Student: The site on this Stenotrophomonas protein, from the peptidase inhibitor I78 family, mixes charged side chains, greasy methionines and exposed backbone. How can one nanobody suit all three?

The target is: MTACATPPPGNGNTPPLAAPAEAGDYNCEKADLSEYKGQQSSPELLEQARRKANARHVRVVKPGMAVTMDYRIDRLTVMLDESGRIDSISCG

The starting nanobody is: EVQLVESGGGLVQAGESLRLSCAASGSITSDNDMGWYRQPPGKQREGVAAIFSRGRIMYAESVKGRFAISKANAKNTVYLQMNSLRPEDTAVYYCKVQQNGINYWGQGTQVTVSS

Predicted structure:
Amino acid sequence: MTACATPPPGNGNTPPLAAPAEAGDYNCEKADLSEYKGQQSSPELLEQARRKANARHVRVVKPGMAVTMDYRIDRLTVMLDESGRIDSISCG
Amino acid sequence: EVQLVESGGGLVQAGESLRLSCAASGSITSDNDMGWYRQPPGKQREGVAAIFSRGRIMYAESVKGRFAISKANAKNTVYLQMNSLRPEDTAVYYCKVQQNGINYWGQGTQVTVSS
């Protein structure tokens, strides 16, 4: 199975990352998601963020939830605060 | 663009400690998330520890109680204190900074723990 994208050239700020075969066309690593921090989460807002980021999945992490520490280029991880507002949103 | 430089890796014996540092420069702001990931030989990259802009800290279960992440905001520098190192901690360790939803990665620093 083809495991990876070729390492990007550069100054060392983008380490080689094997592309997961199941990611397909989804890769959210380059999305600018700055508009979402601080907003109240909702299913509609999170779906808009998923589409903007070109992610296949959205993972929502509420305070106190345990989540796996894997890294996926096809998934948004959205960290919520106690009031349900987006504390952090990024690819991974 | 944000640039990251990791340092502090090396070869140590099991049970010893290392401290990794990662300095961020360029267009970095104070509103960022920082963390450490590692790639063991022949395995996929996995998360180790993260510190979020509002102070939330997360650890991989395998390192809880042994590793501690901390951040010096005035220096835009994140640290990973690694105590009680084990051979399975052997990996290339990468610093990651997330700002505005964009992930920036360092070039990695090798940590090798011999038995």

Tutor: The structures here are models, so every binding effect is a prediction too. Each mutant is built on the running best and compared with it. Substitutions are always in the nanobody, and numbering is sequential along each chain.

Student: In CDR1, D33 hydrogen-bonds to target S88. Would D33L hurt how the nanobody sticks?

Tutor: Yes, it's predicted to hurt badly, and no reliable complex emerges. Leucine cannot hydrogen-bond through its side chain, which probably leaves the serine unsatisfied.

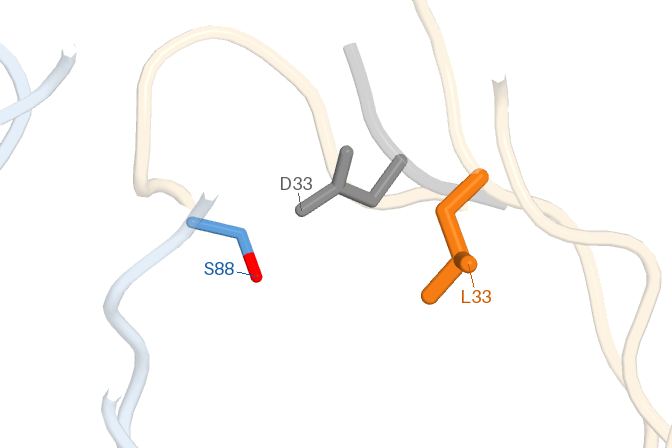
D33L beside target S88, with the old side chain gray, the new one orange and target residues blue. Here and below, any dashes link polar atoms that lie close in one sampled model; the text goes by what most predictions agree on, which may be fewer bonds.

Student: In CDR3, G101 grazes target A31, L33 and I89 through C91. Does G101E improve recognition?

Tutor: No, predicted recognition worsens greatly, with no trustworthy placement. There may be no room for a side chain so near the target.

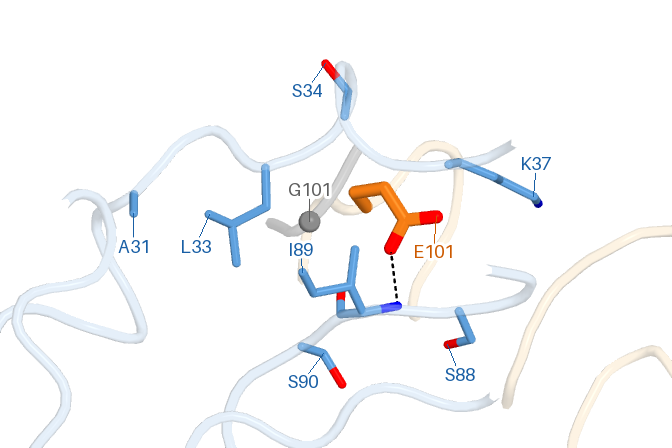
G101E with target A31, L33, I89 and S90.

Student: M58 in CDR2 rests on target M79, and Q98 in CDR3 on S90. Which way do M58I, Q98L and G101V push binding?

Tutor: Downward, in the prediction, and the docking becomes uncertain. Losing the glycine is a suspect, but the three effects can't be separated.

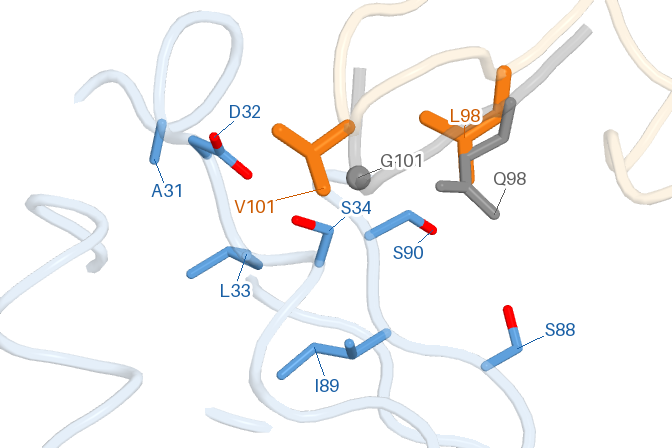
G101V and Q98L near target L33, I89 and S90.

Student: R56 in CDR2 also leans on target M79. Is binding impaired by R56V?

Tutor: No, it's predicted to be preserved. Valine makes no lasting contact, and the salt bridges from binder D31 and R54 disappear, while binder S53 gains a hydrogen bond to target D87. The arginine seems dispensable, but the starting design stays.

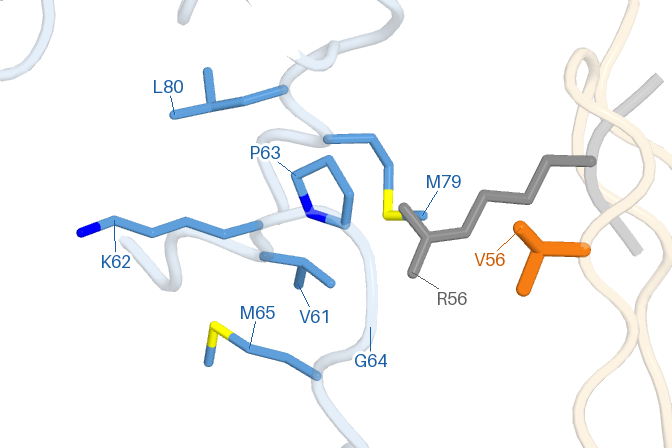
R56V near target P63, M79 and L80.

Student: F52 in CDR2 touches target M79 and S88, and M58 touches M79. N100 in CDR3 lies against target S34 and bonds backbone to backbone with L33. Would F52Y, M58L and N100W hurt?

Tutor: No, they should help, actually, and this becomes the running best. Y52 keeps the old contacts, L58 shifts to target V67 and M69, and W100 adds packing on K37 and a backbone bond to S34. Binder G101 now pairs with the backbone of target I89. More buried nonpolar surface may explain the gain, though no single substitution can claim it.

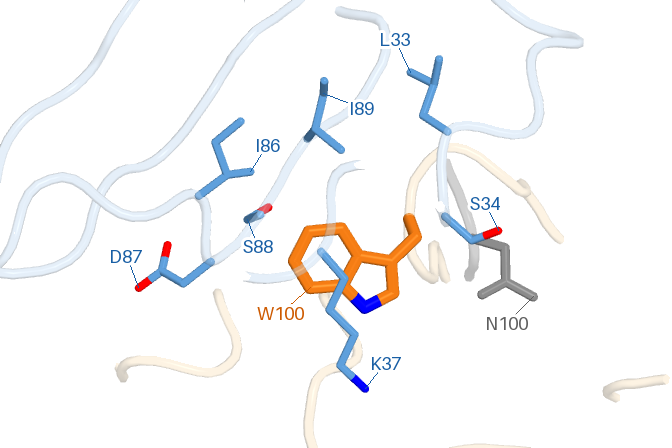
N100W among target L33, S34, K37 and I89.

Student: Besides W100 on target S34 and K37, we have R54 against D87 and I102 against D32. Do R54S, W100N and I102V improve recognition?

Tutor: No, predicted recognition is unaffected, so the running best stands. N100 loses the K37 contact, V102 only brushes the target, and G101's backbone bond goes. New hydrogen bonds may compensate: binder S54 to target D87, S53 to K37 and W105 to E29.

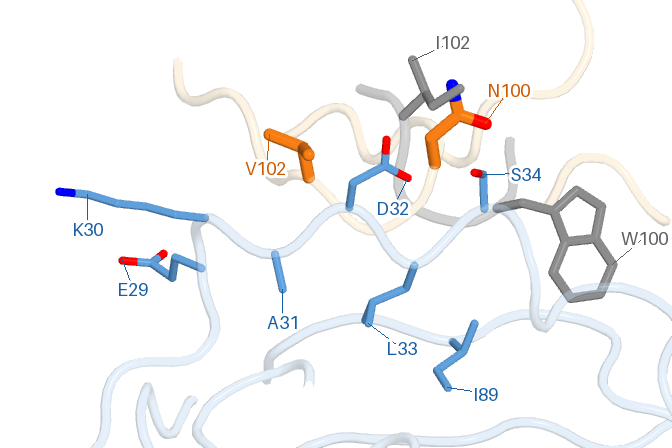
W100N and I102V near target D32, L33 and S34.

Student: Given G101's backbone bond to target I89, in which direction does G101T push binding?

Tutor: Steeply downward, the models say, with no dependable arrangement. A branched side chain could keep the two backbones apart.

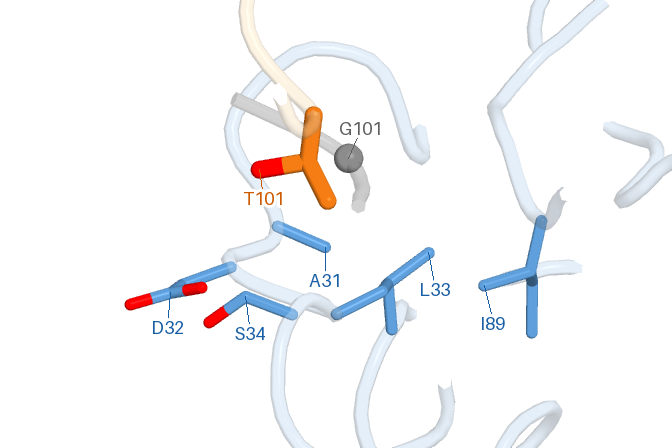
G101T with target A31, L33 and I89.

Student: Is binding impaired by G101F, at that same contact with I89?

Tutor: Yes, severely, by prediction, and the nanobody finds no convincing seat. A ring offers nonpolar surface, but apparently has nowhere to go.

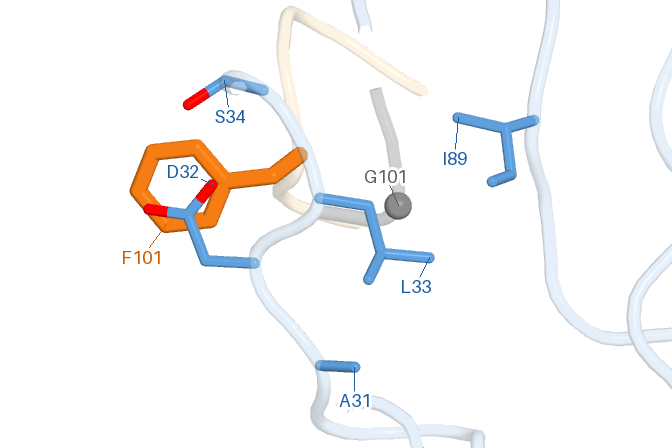
G101F laid onto the earlier design's pose, near target L33 and I89.

Student: Q98 still lies against target S90. Would Q98N hurt?

Tutor: No, it should help a great deal, and it's carried forward. N98 keeps the S90 contact and hydrogen-bonds to the backbone of target I89, while binder W105 gains a bond to E29. Being one carbon shorter probably puts the amide where the strand can meet it.

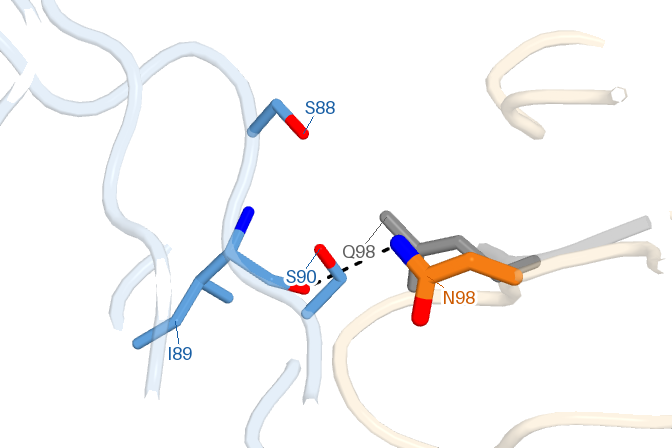
Q98N beside target S88, I89 and S90.

Student: Y52 sits on target M79. Does Y52I improve recognition?

Tutor: No, computed recognition is about the same, and tyrosine stays. Isoleucine also covers M79, while binder L58 trades target V67 for M79. A hydrophobic side chain seems sufficient, aromatic or not.

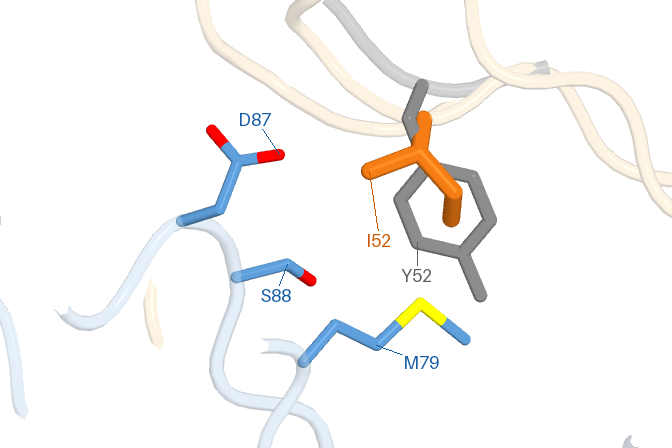
Y52I near target M79, D87 and S88, with the old binder laid onto the new pose.

Student: N103 in CDR3 pairs with the backbone of target E29 and hydrogen-bonds to Y71 and the backbone of C91. Where does N103G push binding?

Tutor: Nowhere; it's predicted to stay put, so nothing is adopted. The backbone pairing survives, and binder K96 gains a salt bridge to E29. Either that compensates, or the amide's bonds were worth little.

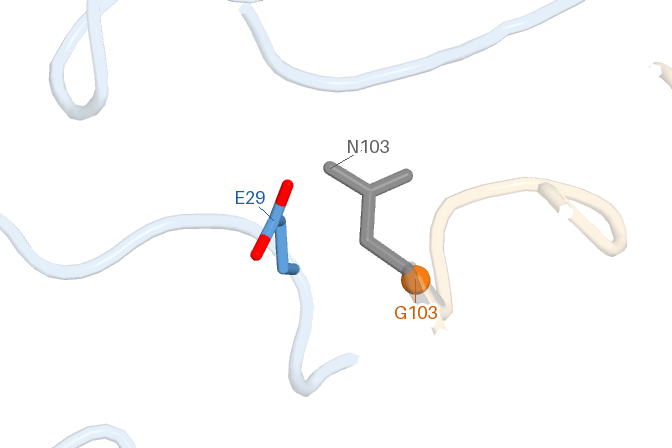
N103G beside target E29, with the old binder laid onto the new pose.

Student: Is binding impaired by G101M, again where the backbone meets target I89?

Tutor: Yes, the predicted loss is large, and no credible complex forms. Even a flexible chain fails, suggesting a need for glycine's small size or its unusual backbone angles.

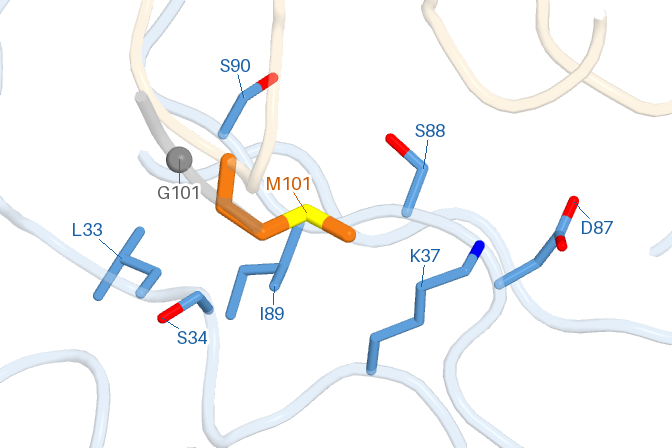
G101M among target L33, S88, I89 and S90.

Student: Back to N103, with its bonds to target E29, Y71 and C91. Would N103S hurt?

Tutor: No, it's expected to help, and it joins the running best. Serine gives up the Y71 and C91 bonds but keeps the backbone pairing and nestles against E29. Perhaps it fits more easily than asparagine while offering contact that glycine cannot.

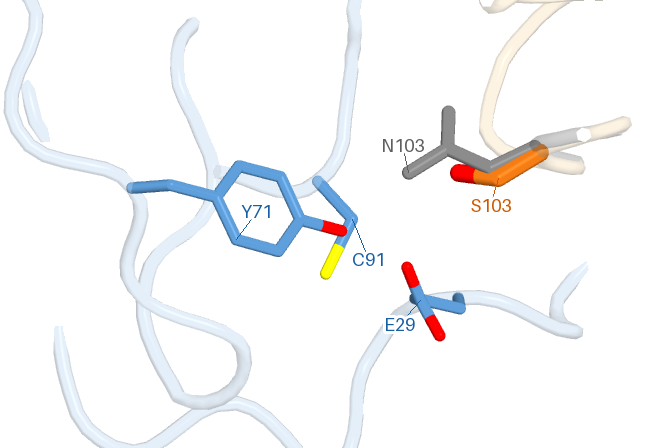
N103S with target E29, Y71 and C91.

Student: R56 touches target M79 and bonds to L80's backbone, and L58 covers V67 and M69. W100 now spans S34, K37 and I86 through I89. Do R56I, L58W and W100K improve recognition?

Tutor: No, predicted recognition is far poorer, with no settled docking. Lysine near target K37 or tryptophan's bulk at 58 could be responsible, but neither is isolated.

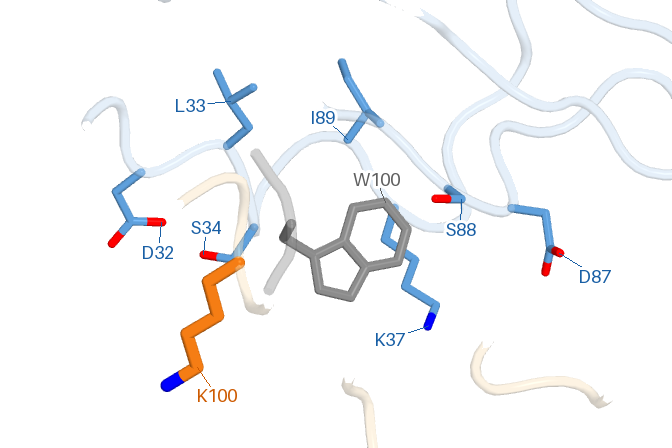
W100K near target S34, K37, D87 and I89.

Student: In which direction does W100R, alone on that broad patch, push binding?

Tutor: Sharply downward, as modelled. Arginine forms a salt bridge with target D32 but leaves K37 and the strand, and G101's bond to I89 disappears. Neutral asparagine was tolerated alongside other changes, so the long, positive side chain may be the trouble, beyond losing the ring.

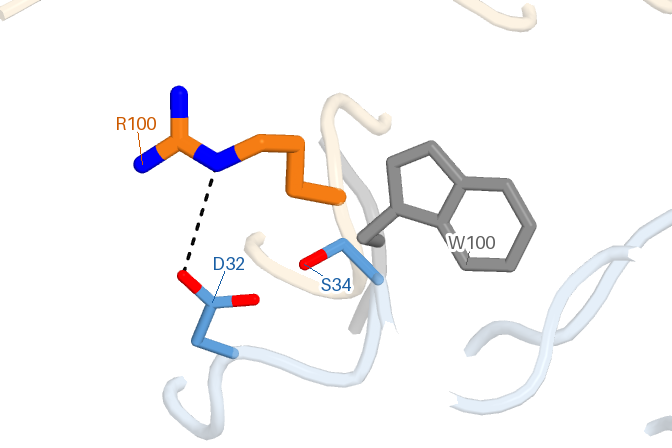
W100R with target D32 and S34, the old binder laid onto the new pose.

Student: Is binding impaired by Y52R, where tyrosine covers target M79?

Tutor: Yes, it's predicted to be heavily impaired. Arginine makes a salt bridge with target D87, but neither it nor binder R56 now packs against M79. An exposed ion pair probably can't repay the hydrophobic cover that phenylalanine, tyrosine and isoleucine all provide.

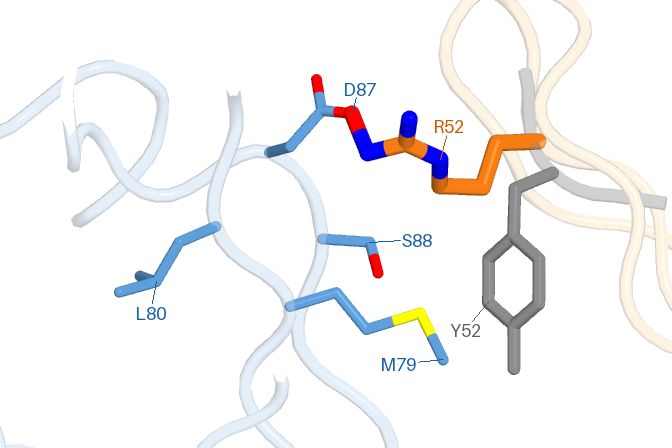
Y52R among target M79, L80, D87 and S88.

Student: R56 meets target M79 and L80, L58 meets V67 and M69, and I102 meets A31 and D32. Would R56I, L58I and I102K hurt?

Tutor: No, likely no real effect, and the running best is unchanged. I56 loses steady contact, I58 keeps leucine's partners, and K102 stays against D32 while bonding to A31's backbone. These positions look forgiving.

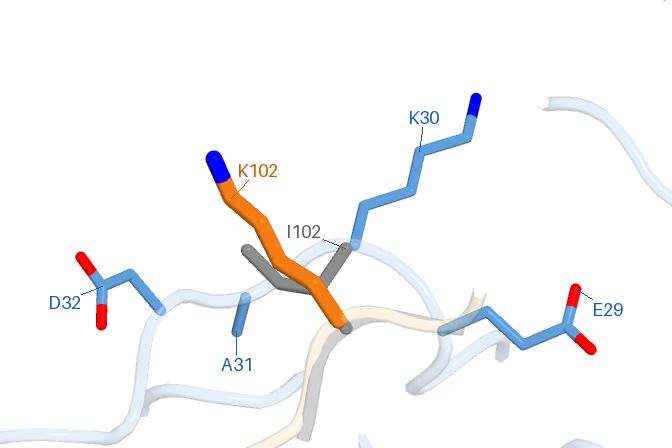
I102K along target E29 through D32, with the old binder laid onto the new pose.

Student: D31 in CDR1 forms a salt bridge with target K37, R54 rests on D87, and S103 pairs with E29. Do D31W, R54H and S103R improve recognition?

Tutor: No, predicted recognition falls a long way, and the binder's position is left in doubt. Crowding at 31 or 103 is plausible, but the contacts don't identify a cause.

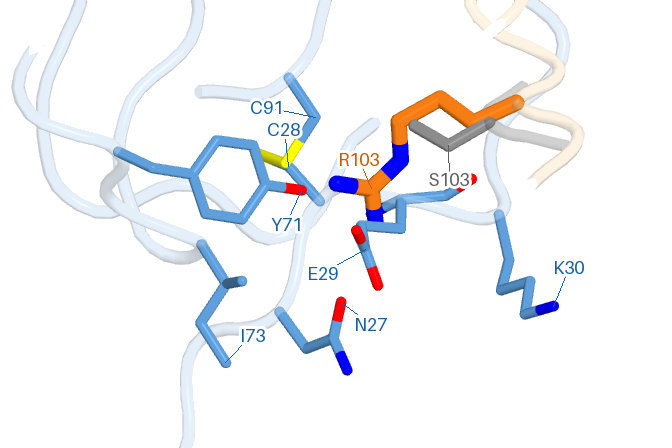
S103R laid onto the earlier design's pose, near target E29, Y71 and C91.

Student: D31 bridges to target K37, L58 lies on V67 and M69, and Y59 just skims M69. Which way do D31E, L58F and Y59E push binding?

Tutor: It's computed to stay put, so none is kept. E31 preserves the salt bridge, F58 covers target A66, V67 and M79, and E59 remains peripheral. Keeping the charge at 31 and the nonpolar character at 58 seems to suffice.

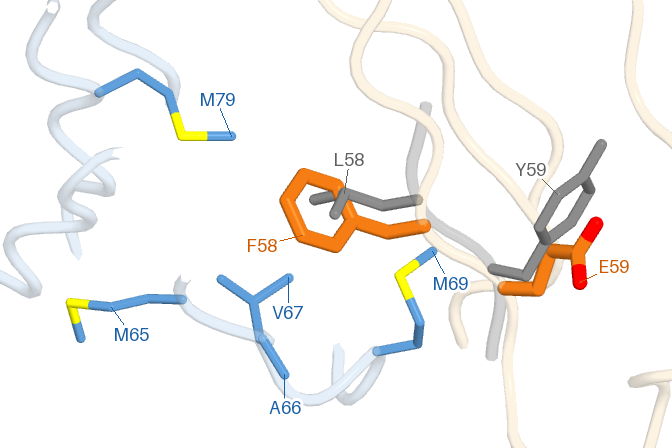
L58F and Y59E near target A66, V67, M69 and M79.

Student: Which design comes out best overall?

Tutor: The one carrying F52Y, M58L, Q98N, N100W and N103S. Its interface is modelled with confidence, and it's predicted to bind far better than the start.

Its sequence is: EVQLVESGGGLVQAGESLRLSCAASGSITSDNDMGWYRQPPGKQREGVAAIYSRGRILYAESVKGRFAISKANAKNTVYLQMNSLRPEDTAVYYCKVNQWGISYWGQGTQVTVSS

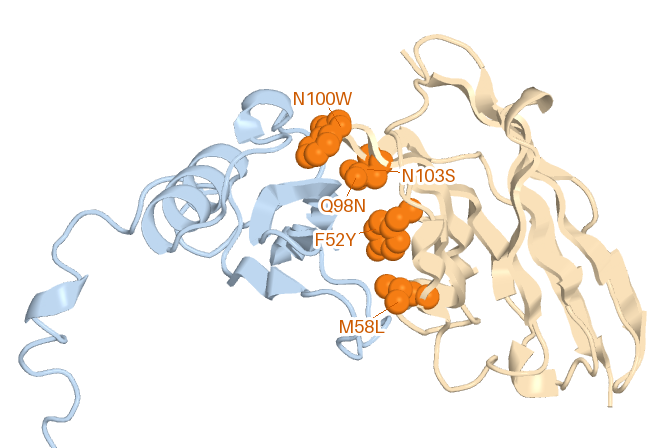
The final complex, with the target pale blue, the binder pale orange and side chains that differ from the start as orange spheres.

Student: So what does this target want from a binder?

Tutor: The predictions favor a CDR3 that lies close along the target's backbone. That means asparagine at 98 and glycine at 101, both bonding to target I89, and a small serine at 103 against E29. Tryptophan suits 100, spreading over target S34, K37 and the neighboring strand, though asparagine passed in one combination.

In CDR2, they favor hydrophobic side chains at 52, over target M79, and at 58, over V67 and M69. In CDR1, keep D33 for target S88, while either acid at 31 can pair with K37. Binder positions 54, 56, 59 and 102 appear more permissive.

Avoid any side chain at 101, leucine at 33, and arginine at 52 or 100, where a new salt bridge comes with lost packing and much weaker predicted binding.